# Nanobody mutations at the surface of an Emticicia DUF7683 protein

The binder covers a patch of β-strands and adjoining loops on a DUF7683 domain-containing protein from Emticicia. This surface mixes aromatic and aliphatic side chains with several acidic ones.

Target sequence, possibly a single domain of the protein: MEEVQRIIAYYNKESEDLVGEYPINLSLDILNTIFVPSPEDDIHLYFVYEIKENQATVLKKYTNIEFDFSNYSYFLECYNVSS

Starting design, a 124-residue nanobody: QVQLVESGGGSVQAGGSLRLSCAASGSTDSIKYMAWFRQAPGKGREGVAVIFDNGRSYDAVKGRFTISQDNAKNTLYLQMNSLKPEDTAMYYCAAGERRLSVAKLLNANNQDYWGQGTQVTVSS

Here is the predicted structure of the unmutated complex.
């Protein structure tokens, strides 16, 4: 199994620059209740997934993130940990 | 300004391996990420992998290609294993000065610098 690190990254809506990130330590079982794989075979959620208000409602139960969709866009991102 | 020069392309039989290199020179201190793209005949240029200045990486072609960078961050690599005929394409090194979302960085339109490309041909 490849080792990965998942984060929630957020970006300024106007400039699109990275503002910050939150490391997350949620199991794939939990993440798959929140995100629908796209494409369908991305069952390990390796691709990038936008977090909208419905995902945020569930994510707030597991994180201390204060989502501000007026100013930021949020994404679940998955990175390889060895470079 | 930043100059990117690819090397390591060539012809290889299916199942083989190649290692592409990209030498970066010029004002490289402002680079936030480097990436590999490819363009198959008749297709658009698509992102293959991204590596950031903190060493994190993202692979769009899971399991067969590995992006890496030397410690001085002057040379980008793409290790390509288990090559298939559909991997035949011109491979391009790219770089940029802004940390954008991975989805945007995999889009060819958002890159600040490009190399000239190196051809990879995989025969069956």
């Amino acid at each position: 199994m490849e080792e990965v690190q998942r984060i929630i990254a957020y970006y300024n809506k106007e400039s699109e620059d990275l503002v910050g990130e939150y490391p997350i330590n949620l199991s794939l079982d939990i993440l798959n209740t929140i995100f629908v794989p796209s494409p369908e075979d991305d069952i390990h959620l390796y691709f990038v997934y936008e977090i909208k208000e419905n995902q945020a409602t569930v994510l707030k139960k597991y994180t201390n993130i204060e989502f501000d969709f007026s100013n930021y866009s949020y994404f679940l991102e998955c990175y390889n940990v060895s470079s | 300004q930043v100059q990117l020069v690819e090397s390591g392309g060539g012809s290889v039989q299916a199942g083989g391996s190649l290692r592409l290199s990209c030498a970066a020179s010029g004002s490289t201190d402002s680079i936030k990420y480097m990436a590999w793209f490819r363009q198959a005949p008749g297709k658009g240029r698509e992102g293959v992998a991204v590596i950031f200045d903190n060493g994190r990486s993202y692979d769009a072609v899971k399991g067969r290609f590995t992006i890496s960078q030397d410690n001085a961050k002057n040379t980008l690599y793409l290790q390509m294993n288990s090559l298939k005929p559909e991997d035949t394409a011109m491979y391009y090194c790219a770089a940029g000065e802004r940390r954008l979302s991975v989805a945007k960085l995999l889009n060819a339109n958002n890159q600040d610098y490009w190399g000239q490309g190196t051809q990879v041909t995989v025969s069956s």

All structures and binding changes described here are computed predictions, not laboratory measurements. Numbering runs sequentially along each chain, without an antibody scheme.

Initially, the binder's CDR2 loop lies against target Tyr79 and Asn80, while CDR3 reaches target Ser15 to Leu18. Binder positions 52–59 belong to CDR2 and 98–109 to CDR3. Every mutation is in the binder, and each mutant is built from and compared with the best design so far, called the reference. Mutations carry forward only where stated.

## 1. Positions 55 and 59

Glycine 55 changes to alanine and aspartate 59 to valine. Gly55 has no stable contact, while Asp59 hydrogen-bonds to target Asn80. Predicted engagement with the target remains about steady. Ala55 makes no lasting contact, Val59 only grazes Asn80, and binder Ser57 also loses a hydrogen bond to it, suggesting that these bonds contribute little.

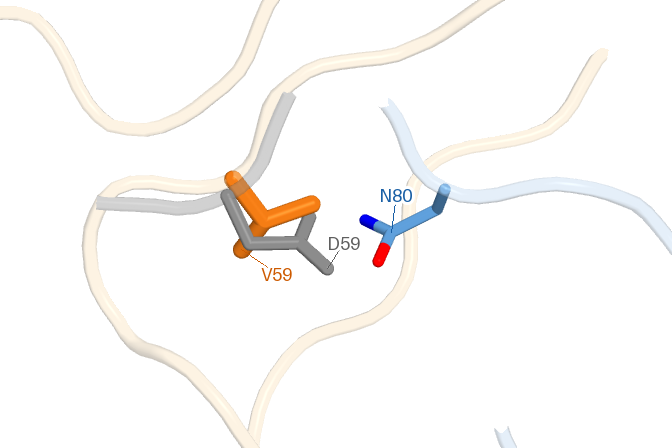
Aspartate 59 to valine beside target Asn80, with the old side chain gray, the new one orange and the target blue. Here and below, any dashes link polar atoms that lie close in one sampled model; the text follows the consensus of the predictions, so the two can differ.

## 2. Positions 57 and 103

Serine 57 changes to threonine and alanine 103 to glutamine. Ser57 hydrogen-bonds to target Asn80, partly backbone to backbone, and Ala103 brushes target Val48. Modelled binding is tentatively unchanged. Thr57 preserves the bonding, as suits another small hydroxyl residue, and Gln103 only skims target Val48 and Phe75.

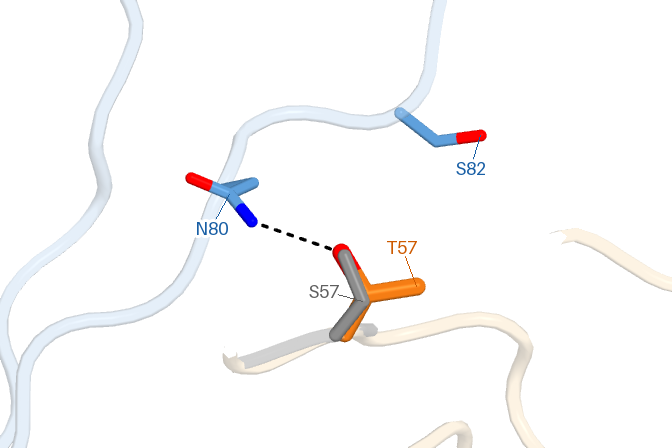
Serine 57 to threonine beside target Asn80 and Ser82.

## 3. Positions 56, 57, 59 and 100

The mutations are arginine 56 to valine, serine 57 to glutamine, aspartate 59 to serine and leucine 100 to alanine. Arg56 forms a salt bridge with target Glu21 and rests on target Tyr79. Ser57 and Asp59 bond to target Asn80, and Leu100 touches target Glu16. These swaps are expected to leave a weaker binder. No reliable pose emerges, so the missing arginine charge is only a possible cause.

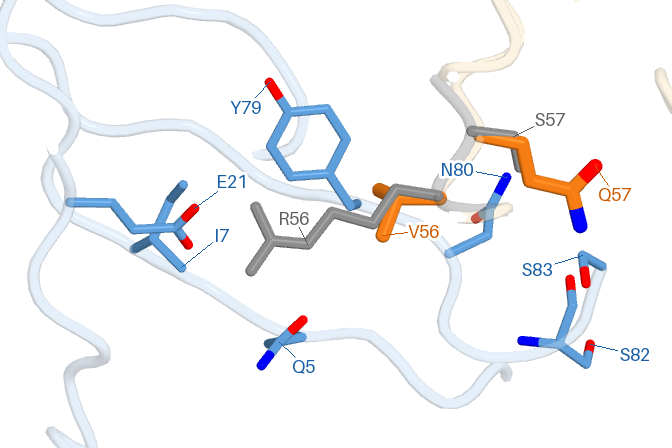
Arginine 56 to valine and serine 57 to glutamine, overlaid on the reference pose near target Glu21, Tyr79 and Asn80.

## 4. Positions 55, 56, 98 and 99

Glycine 55 changes to serine, arginine 56 to tryptophan, arginine 98 to phenylalanine and arginine 99 to lysine. Arg56 pairs with target Glu21, Arg98 with target Asp17 and the Ser15 backbone, and Arg99 with target Leu18 and Tyr79. This mutant underperforms the reference in predicted binding. Its placement is uncertain, but trading cations for aromatic rings plausibly suits the acidic surface poorly.

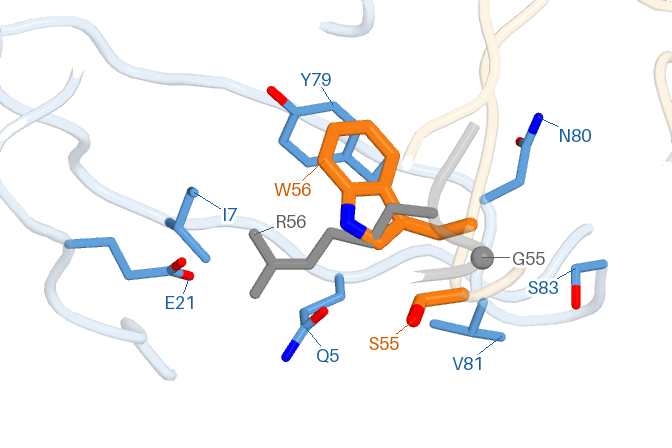
Arginine 56 to tryptophan and glycine 55 to serine, overlaid on the reference pose near target Glu21 and Tyr79.

## 5. Positions 58, 98 and 99

Tyrosine 58 changes to phenylalanine, arginine 98 to proline and arginine 99 to tyrosine. Tyr58 lies against target Phe47, Val48 and Tyr79, while the arginines hold the target's Ser15–Leu18 loop. Against the reference, the prediction is worse. The new contacts are unresolved, though losing both charges could loosen the hold on that loop.

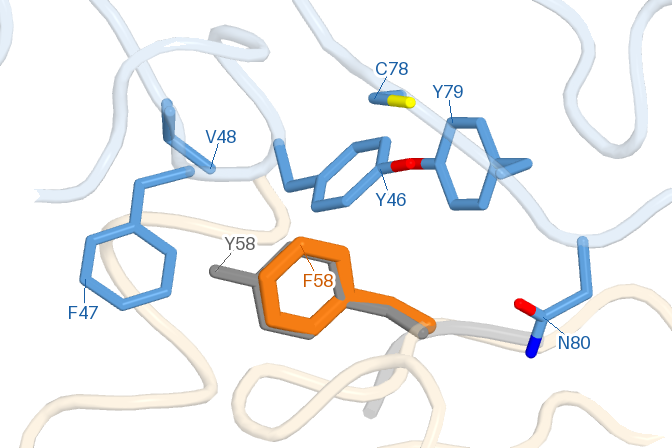
Tyrosine 58 to phenylalanine near target Phe47, Val48 and Tyr79.

## 6. Positions 52, 56, 58 and 100

Phenylalanine 52 changes to valine, arginine 56 to isoleucine, tyrosine 58 to leucine and leucine 100 to phenylalanine. The original CDR2 residues all touch target Tyr79, and Leu100 meets target Glu16. Engagement is predicted to fade, and the pose is unreliable. Shorter CDR2 side chains may cover Tyr79 less well, and isoleucine cannot pair with target Glu21.

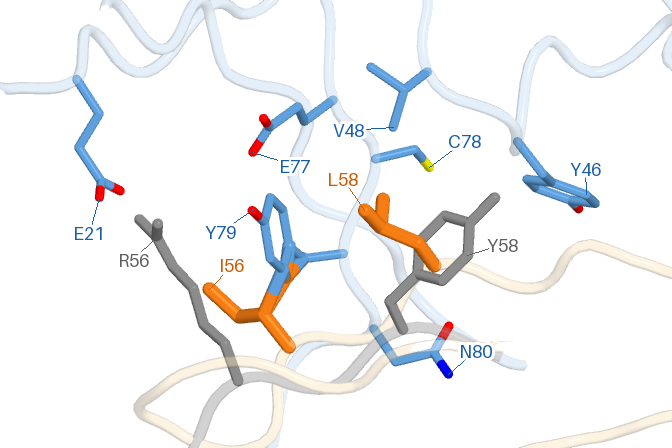
Tyrosine 58 to leucine and arginine 56 to isoleucine near target Glu21, Val48 and Tyr79.

## 7. Positions 55, 98, 100 and 103

The mutations are glycine 55 to serine, arginine 98 to methionine, leucine 100 to aspartate and alanine 103 to threonine. Arg98 and Leu100 contact target Asp17 and Glu16 respectively, while the others touch little. Computed binding is tentatively reduced, with no dependable pose. Removing a cation and adding an anion beside this acidic loop may cause repulsion.

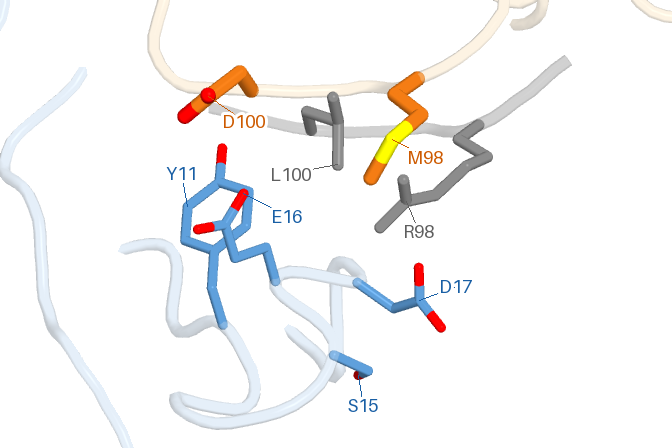
Leucine 100 to aspartate and arginine 98 to methionine near target Glu16 and Asp17.

## 8. Positions 100 and 101

Leucine 100, against target Glu16, changes to tryptophan, and serine 101, against target Tyr11, to valine. The swaps are expected to leave an about equally good binder. Val101 adds contact with target Phe75 and binder Ala103 settles on target Val48, but Trp100 only grazes the surface and binder Lys104 loses its packing against Glu16. Gains and losses may cancel.

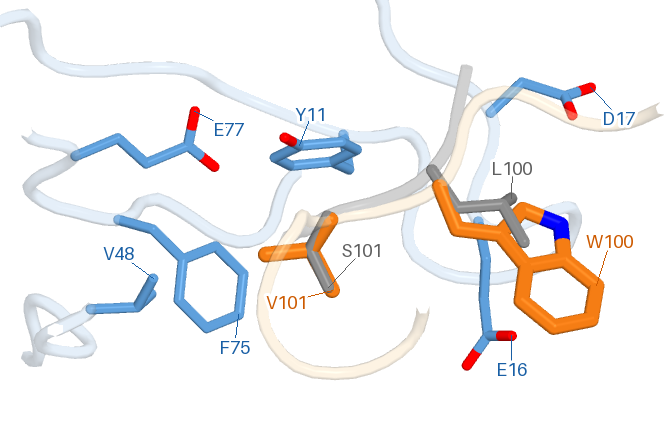
Serine 101 to valine and leucine 100 to tryptophan near target Tyr11, Glu16 and Phe75.

## 9. Positions 52, 102, 104 and 109

Phenylalanine 52 changes to leucine, valine 102 to proline, lysine 104 to arginine and asparagine 109 to aspartate. Phe52 touches target Tyr79, Val102 touches target Val48 and Tyr79, Lys104 pairs with target Glu16, and Asn109 has no stable contact. This mutant outperforms the reference in predicted binding and replaces it.

Pro102 keeps valine's partners and adds target Glu77. Leu52 still meets Tyr79, Arg104 retains the salt bridge, and Asp109 stays free of the target. Proline may stiffen CDR3 in a fitting shape, although its effect is not isolated.

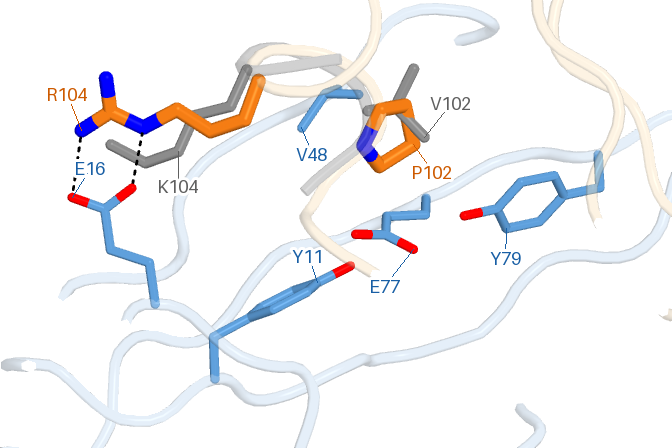
Valine 102 to proline and lysine 104 to arginine near target Glu16, Val48, Glu77 and Tyr79.

## 10. Positions 54, 58 and 104

Asparagine 54 changes to aspartate, tyrosine 58 to arginine and arginine 104 to leucine. Asn54 has no stable contact, Tyr58 covers target Phe47, Val48 and Tyr79, and Arg104 pairs with target Glu16. Against the reference, the prediction is better, and all three mutations carry forward.

Arg58 lies against Val48 and Tyr79, Leu104 rests on Glu16, and Asp54 remains unengaged. Binder Arg99 gains a salt bridge to target Glu21, binder Ser101 gains a backbone bond to Glu16, and binder Asp59 releases target Asn80. The benefit may come indirectly, from a better-seated CDR3.

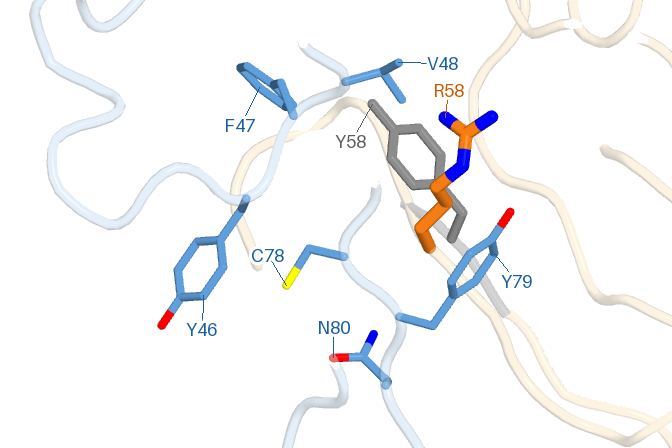
Tyrosine 58 to arginine near target Phe47, Val48 and Tyr79.

## 11. Positions 99 and 104

Arginine 99 and leucine 104 both change to glutamate. Arg99 bridges target Glu21 and Glu77 and bonds to target Tyr79 and the Leu18 backbone, while Leu104 touches target Glu16. Predicted engagement fades sharply. The binder cannot be placed reliably, probably because both new carboxylates would face acidic residues.

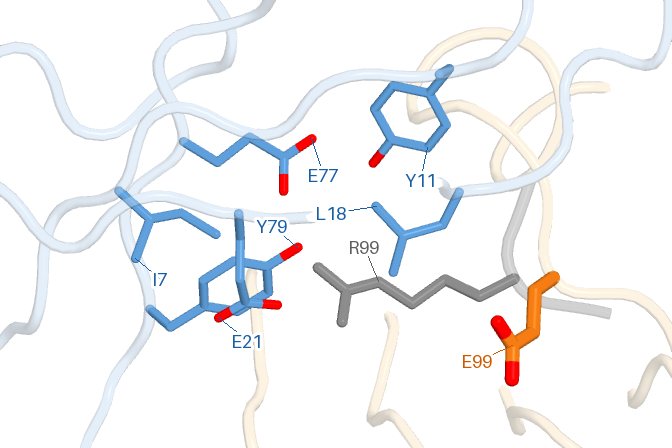
Arginine 99 to glutamate near target Leu18, Glu21 and Glu77.

## 12. Positions 99 and 104

Arginine 99 changes to tyrosine and leucine 104 to isoleucine, starting from the same contacts with the target's glutamates. Modelled binding is greatly reduced. Tyr99 keeps the backbone bond and packing with target Leu18 but forms no salt bridges, and Ile104 still touches target Glu16. The lost charge is the likelier cause, and a new bridge from binder Arg58 to target Glu77 apparently cannot compensate.

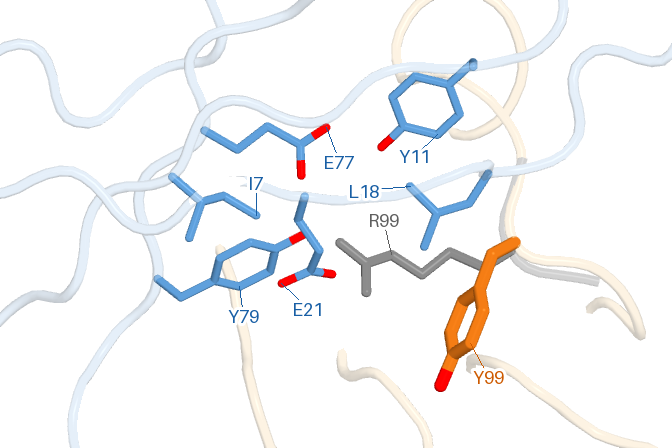
Arginine 99 to tyrosine near target Leu18, Glu21 and Glu77.

## 13. Positions 56, 57 and 101

Arginine 56 changes to threonine, serine 57 to glycine and serine 101 to valine. Arg56 contacts target Gln5, Glu21, Tyr79 and Val81, Ser57 bonds to the target's Asn80 backbone, and Ser101 meets target Tyr11 and Glu16. The swaps are expected to leave a far weaker binder, with no trustworthy pose. Val101 is tolerated in mutant 8, albeit in another background, so the CDR2 mutations are the stronger suspects.

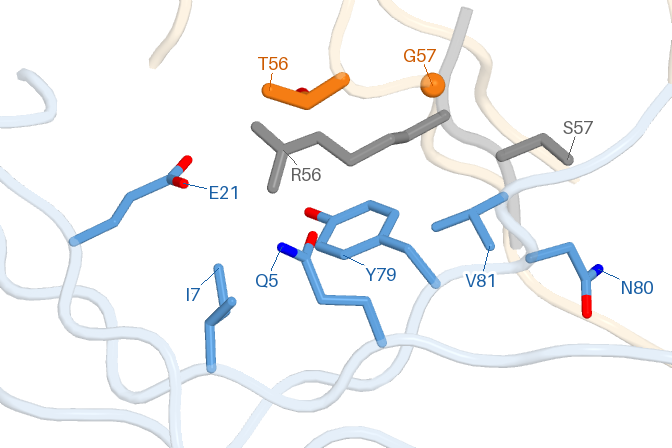
Arginine 56 to threonine and serine 57 to glycine, overlaid on the reference pose near target Glu21, Tyr79 and Asn80.

## 14. Positions 52 and 56

Leucine 52 reverts to phenylalanine and arginine 56 changes to glutamine. Both old residues touch target Tyr79, and Arg56 pairs with target Glu21. This mutant falls far below the reference in predicted binding, and its pose is uncertain. Since the starting design accommodates Phe52, the result suggests that a neutral polar side chain cannot replace Arg56.

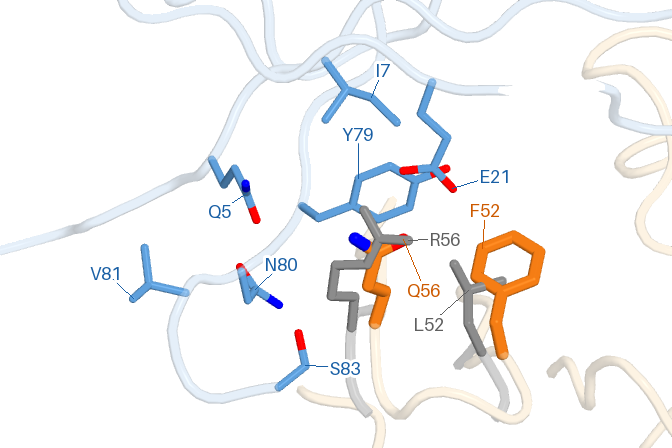
Arginine 56 to glutamine and leucine 52 to phenylalanine near target Gln5, Glu21 and Tyr79.

## 15. Positions 55, 101 and 102

Glycine 55 changes to asparagine, serine 101 to alanine and proline 102 to lysine. Gly55 skims target Asn80, Ser101 bonds to target Glu16, and Pro102 sits among target Tyr11, Val48 and Phe75. Against the reference, the prediction is worse. Ala101 touches Tyr11 and Phe75 but loses the Glu16 bonds, while Lys102 only brushes Glu16. Lysine probably suits proline's hydrophobic site poorly.

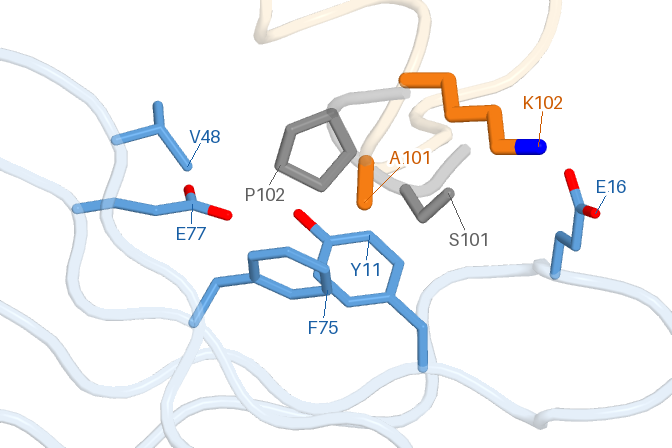
Serine 101 to alanine and proline 102 to lysine near target Tyr11, Glu16, Val48 and Phe75.

## 16. Positions 31 and 101

Isoleucine 31, in CDR1, and serine 101 both change to leucine. Ile31 has no stable contact, while Ser101 touches target Tyr11 and bonds to target Glu16. Engagement is predicted to intensify, and this mutant becomes the reference.

Leu101 gives up serine's side-chain hydrogen bond but keeps the backbone bond and extends its packing to target Phe75. Leu31 stays off the target, so hydrophobic burial at 101 is the likelier explanation. The gain comes even though binder Arg99 loses its bonds to target Glu77 and Tyr79.

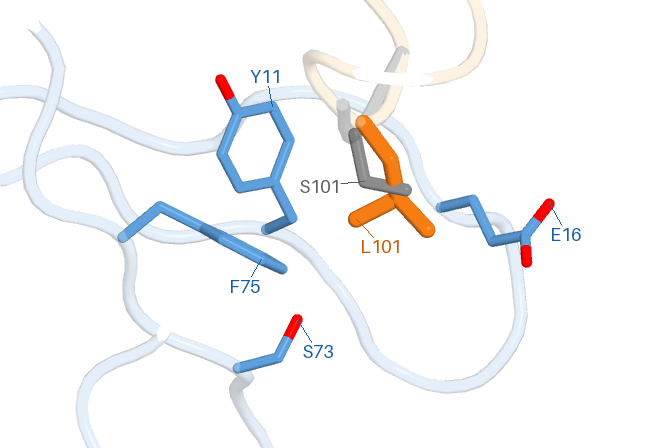
Serine 101 to leucine near target Tyr11, Glu16 and Phe75.

## 17. Positions 58 and 101

Arginine 58, against target Val48 and Tyr79, changes to isoleucine, and leucine 101, against target Tyr11, Glu16 and Phe75, to tryptophan. Computed binding is greatly reduced. Ile58 retains only Tyr79, Trp101 loses the Glu16 backbone bond, and binder Pro102 leaves Tyr11 and Phe75. The bulky indole may displace CDR3, while binder Asp59, now close to target Glu2, may add repulsion.

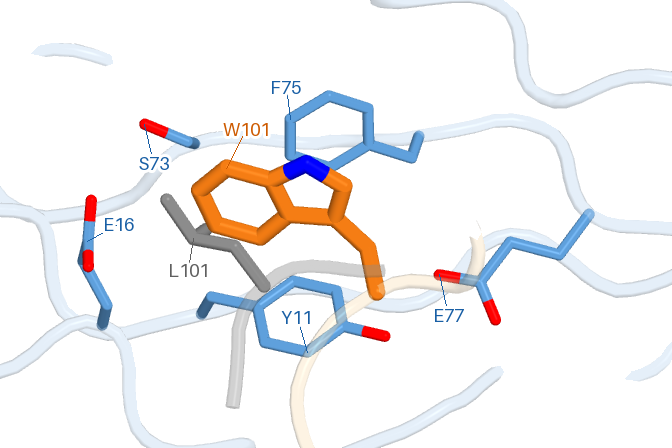
Leucine 101 to tryptophan near target Tyr11, Glu16 and Phe75.

## 18. Positions 52, 57 and 102

Leucine 52 changes to threonine, serine 57 to phenylalanine and proline 102 to arginine. Leu52 touches target Tyr79, Ser57 bonds to target Asn80, and Pro102 contacts target Tyr11, Val48, Phe75 and Glu77. The swaps are expected to leave a much weaker binder. Phe57 keeps the backbone bond, but Thr52 disengages and Arg102 turns to target Glu16. That salt bridge seems insufficient to replace the lost packing.

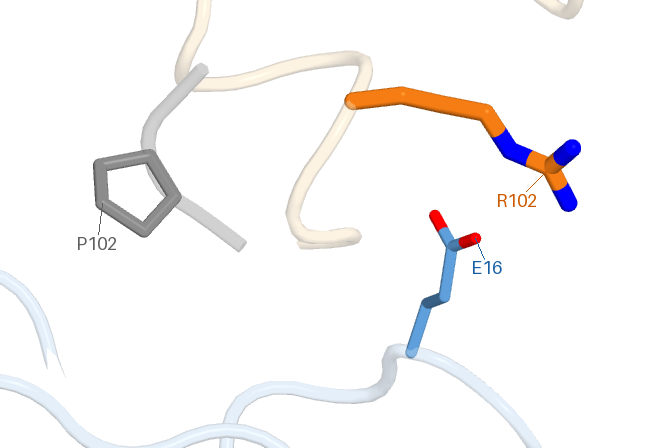
Proline 102 to arginine beside target Glu16, with the reference binder overlaid on the new pose.

## 19. Positions 57, 99 and 101

Serine 57 changes to alanine, arginine 99 to tyrosine and leucine 101 to glycine. The old residues make backbone bonds to target Asn80, Leu18 and Glu16 respectively. This mutant greatly underperforms the reference in predicted binding. Its contacts are unresolved, but it plausibly suffers from losing both Arg99's charge and Leu101's packing.

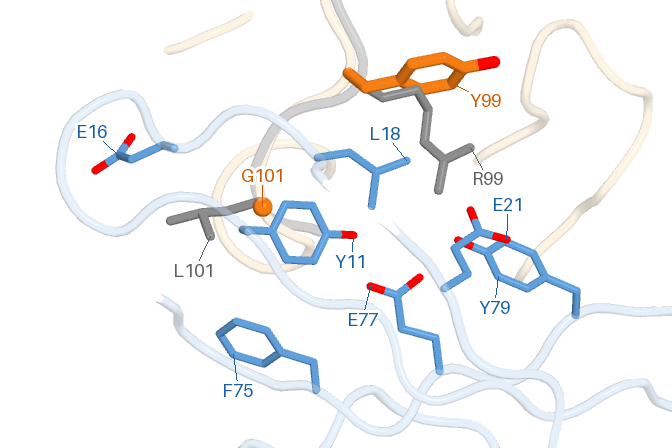
Arginine 99 to tyrosine and leucine 101 to glycine near target Tyr11, Leu18, Glu21 and Phe75.

## What the predictions favor

Mutant 16 is the best design overall, with far better predicted binding than the start. It combines Leu31, Leu52, Asp54, Arg58, Leu101, Pro102, Leu104 and Asp109, accumulated from mutants 9, 10 and 16.

Final sequence: QVQLVESGGGSVQAGGSLRLSCAASGSTDSLKYMAWFRQAPGKGREGVAVILDDGRSRDAVKGRFTISQDNAKNTLYLQMNSLKPEDTAMYYCAAGERRLLPALLLNADNQDYWGQGTQVTVSS

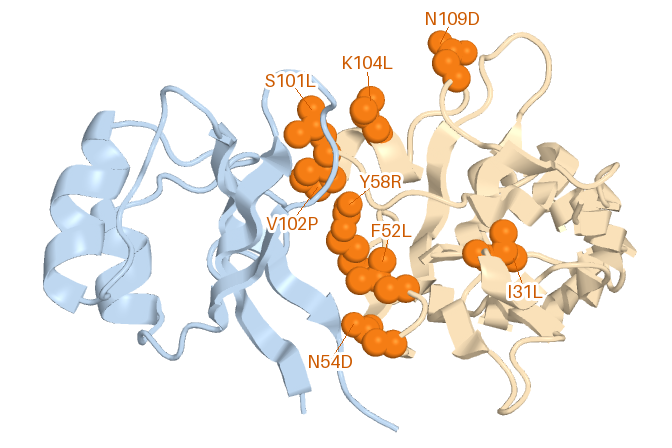
The final complex, with the target pale blue, the binder pale orange and side chains that differ from the start as orange spheres.

The predictions favor arginines facing the target's acids: binder Arg56 and Arg99 at target Glu21, and binder Arg98 at target Asp17. Every mutant replacing one fares worse, although none is replaced alone. Binder framework Lys62 adds a bridge to target Asp41, and backbone bonds from binder positions 57, 99 and 101 appear to anchor both loops.

The hydrophobic surface is best matched by moderate-sized nonpolar residues, with binder Leu101 and Pro102 covering target Tyr11, Val48 and Phe75, and binder Leu52 joining the long side chain of Arg58 on target Tyr79. Charge at binder position 104 appears dispensable. With the caveat that mutations come in groups, the predictions argue against acids at binder positions 99, 100 and 104, very small or very bulky residues at 101, and long cations in place of Pro102.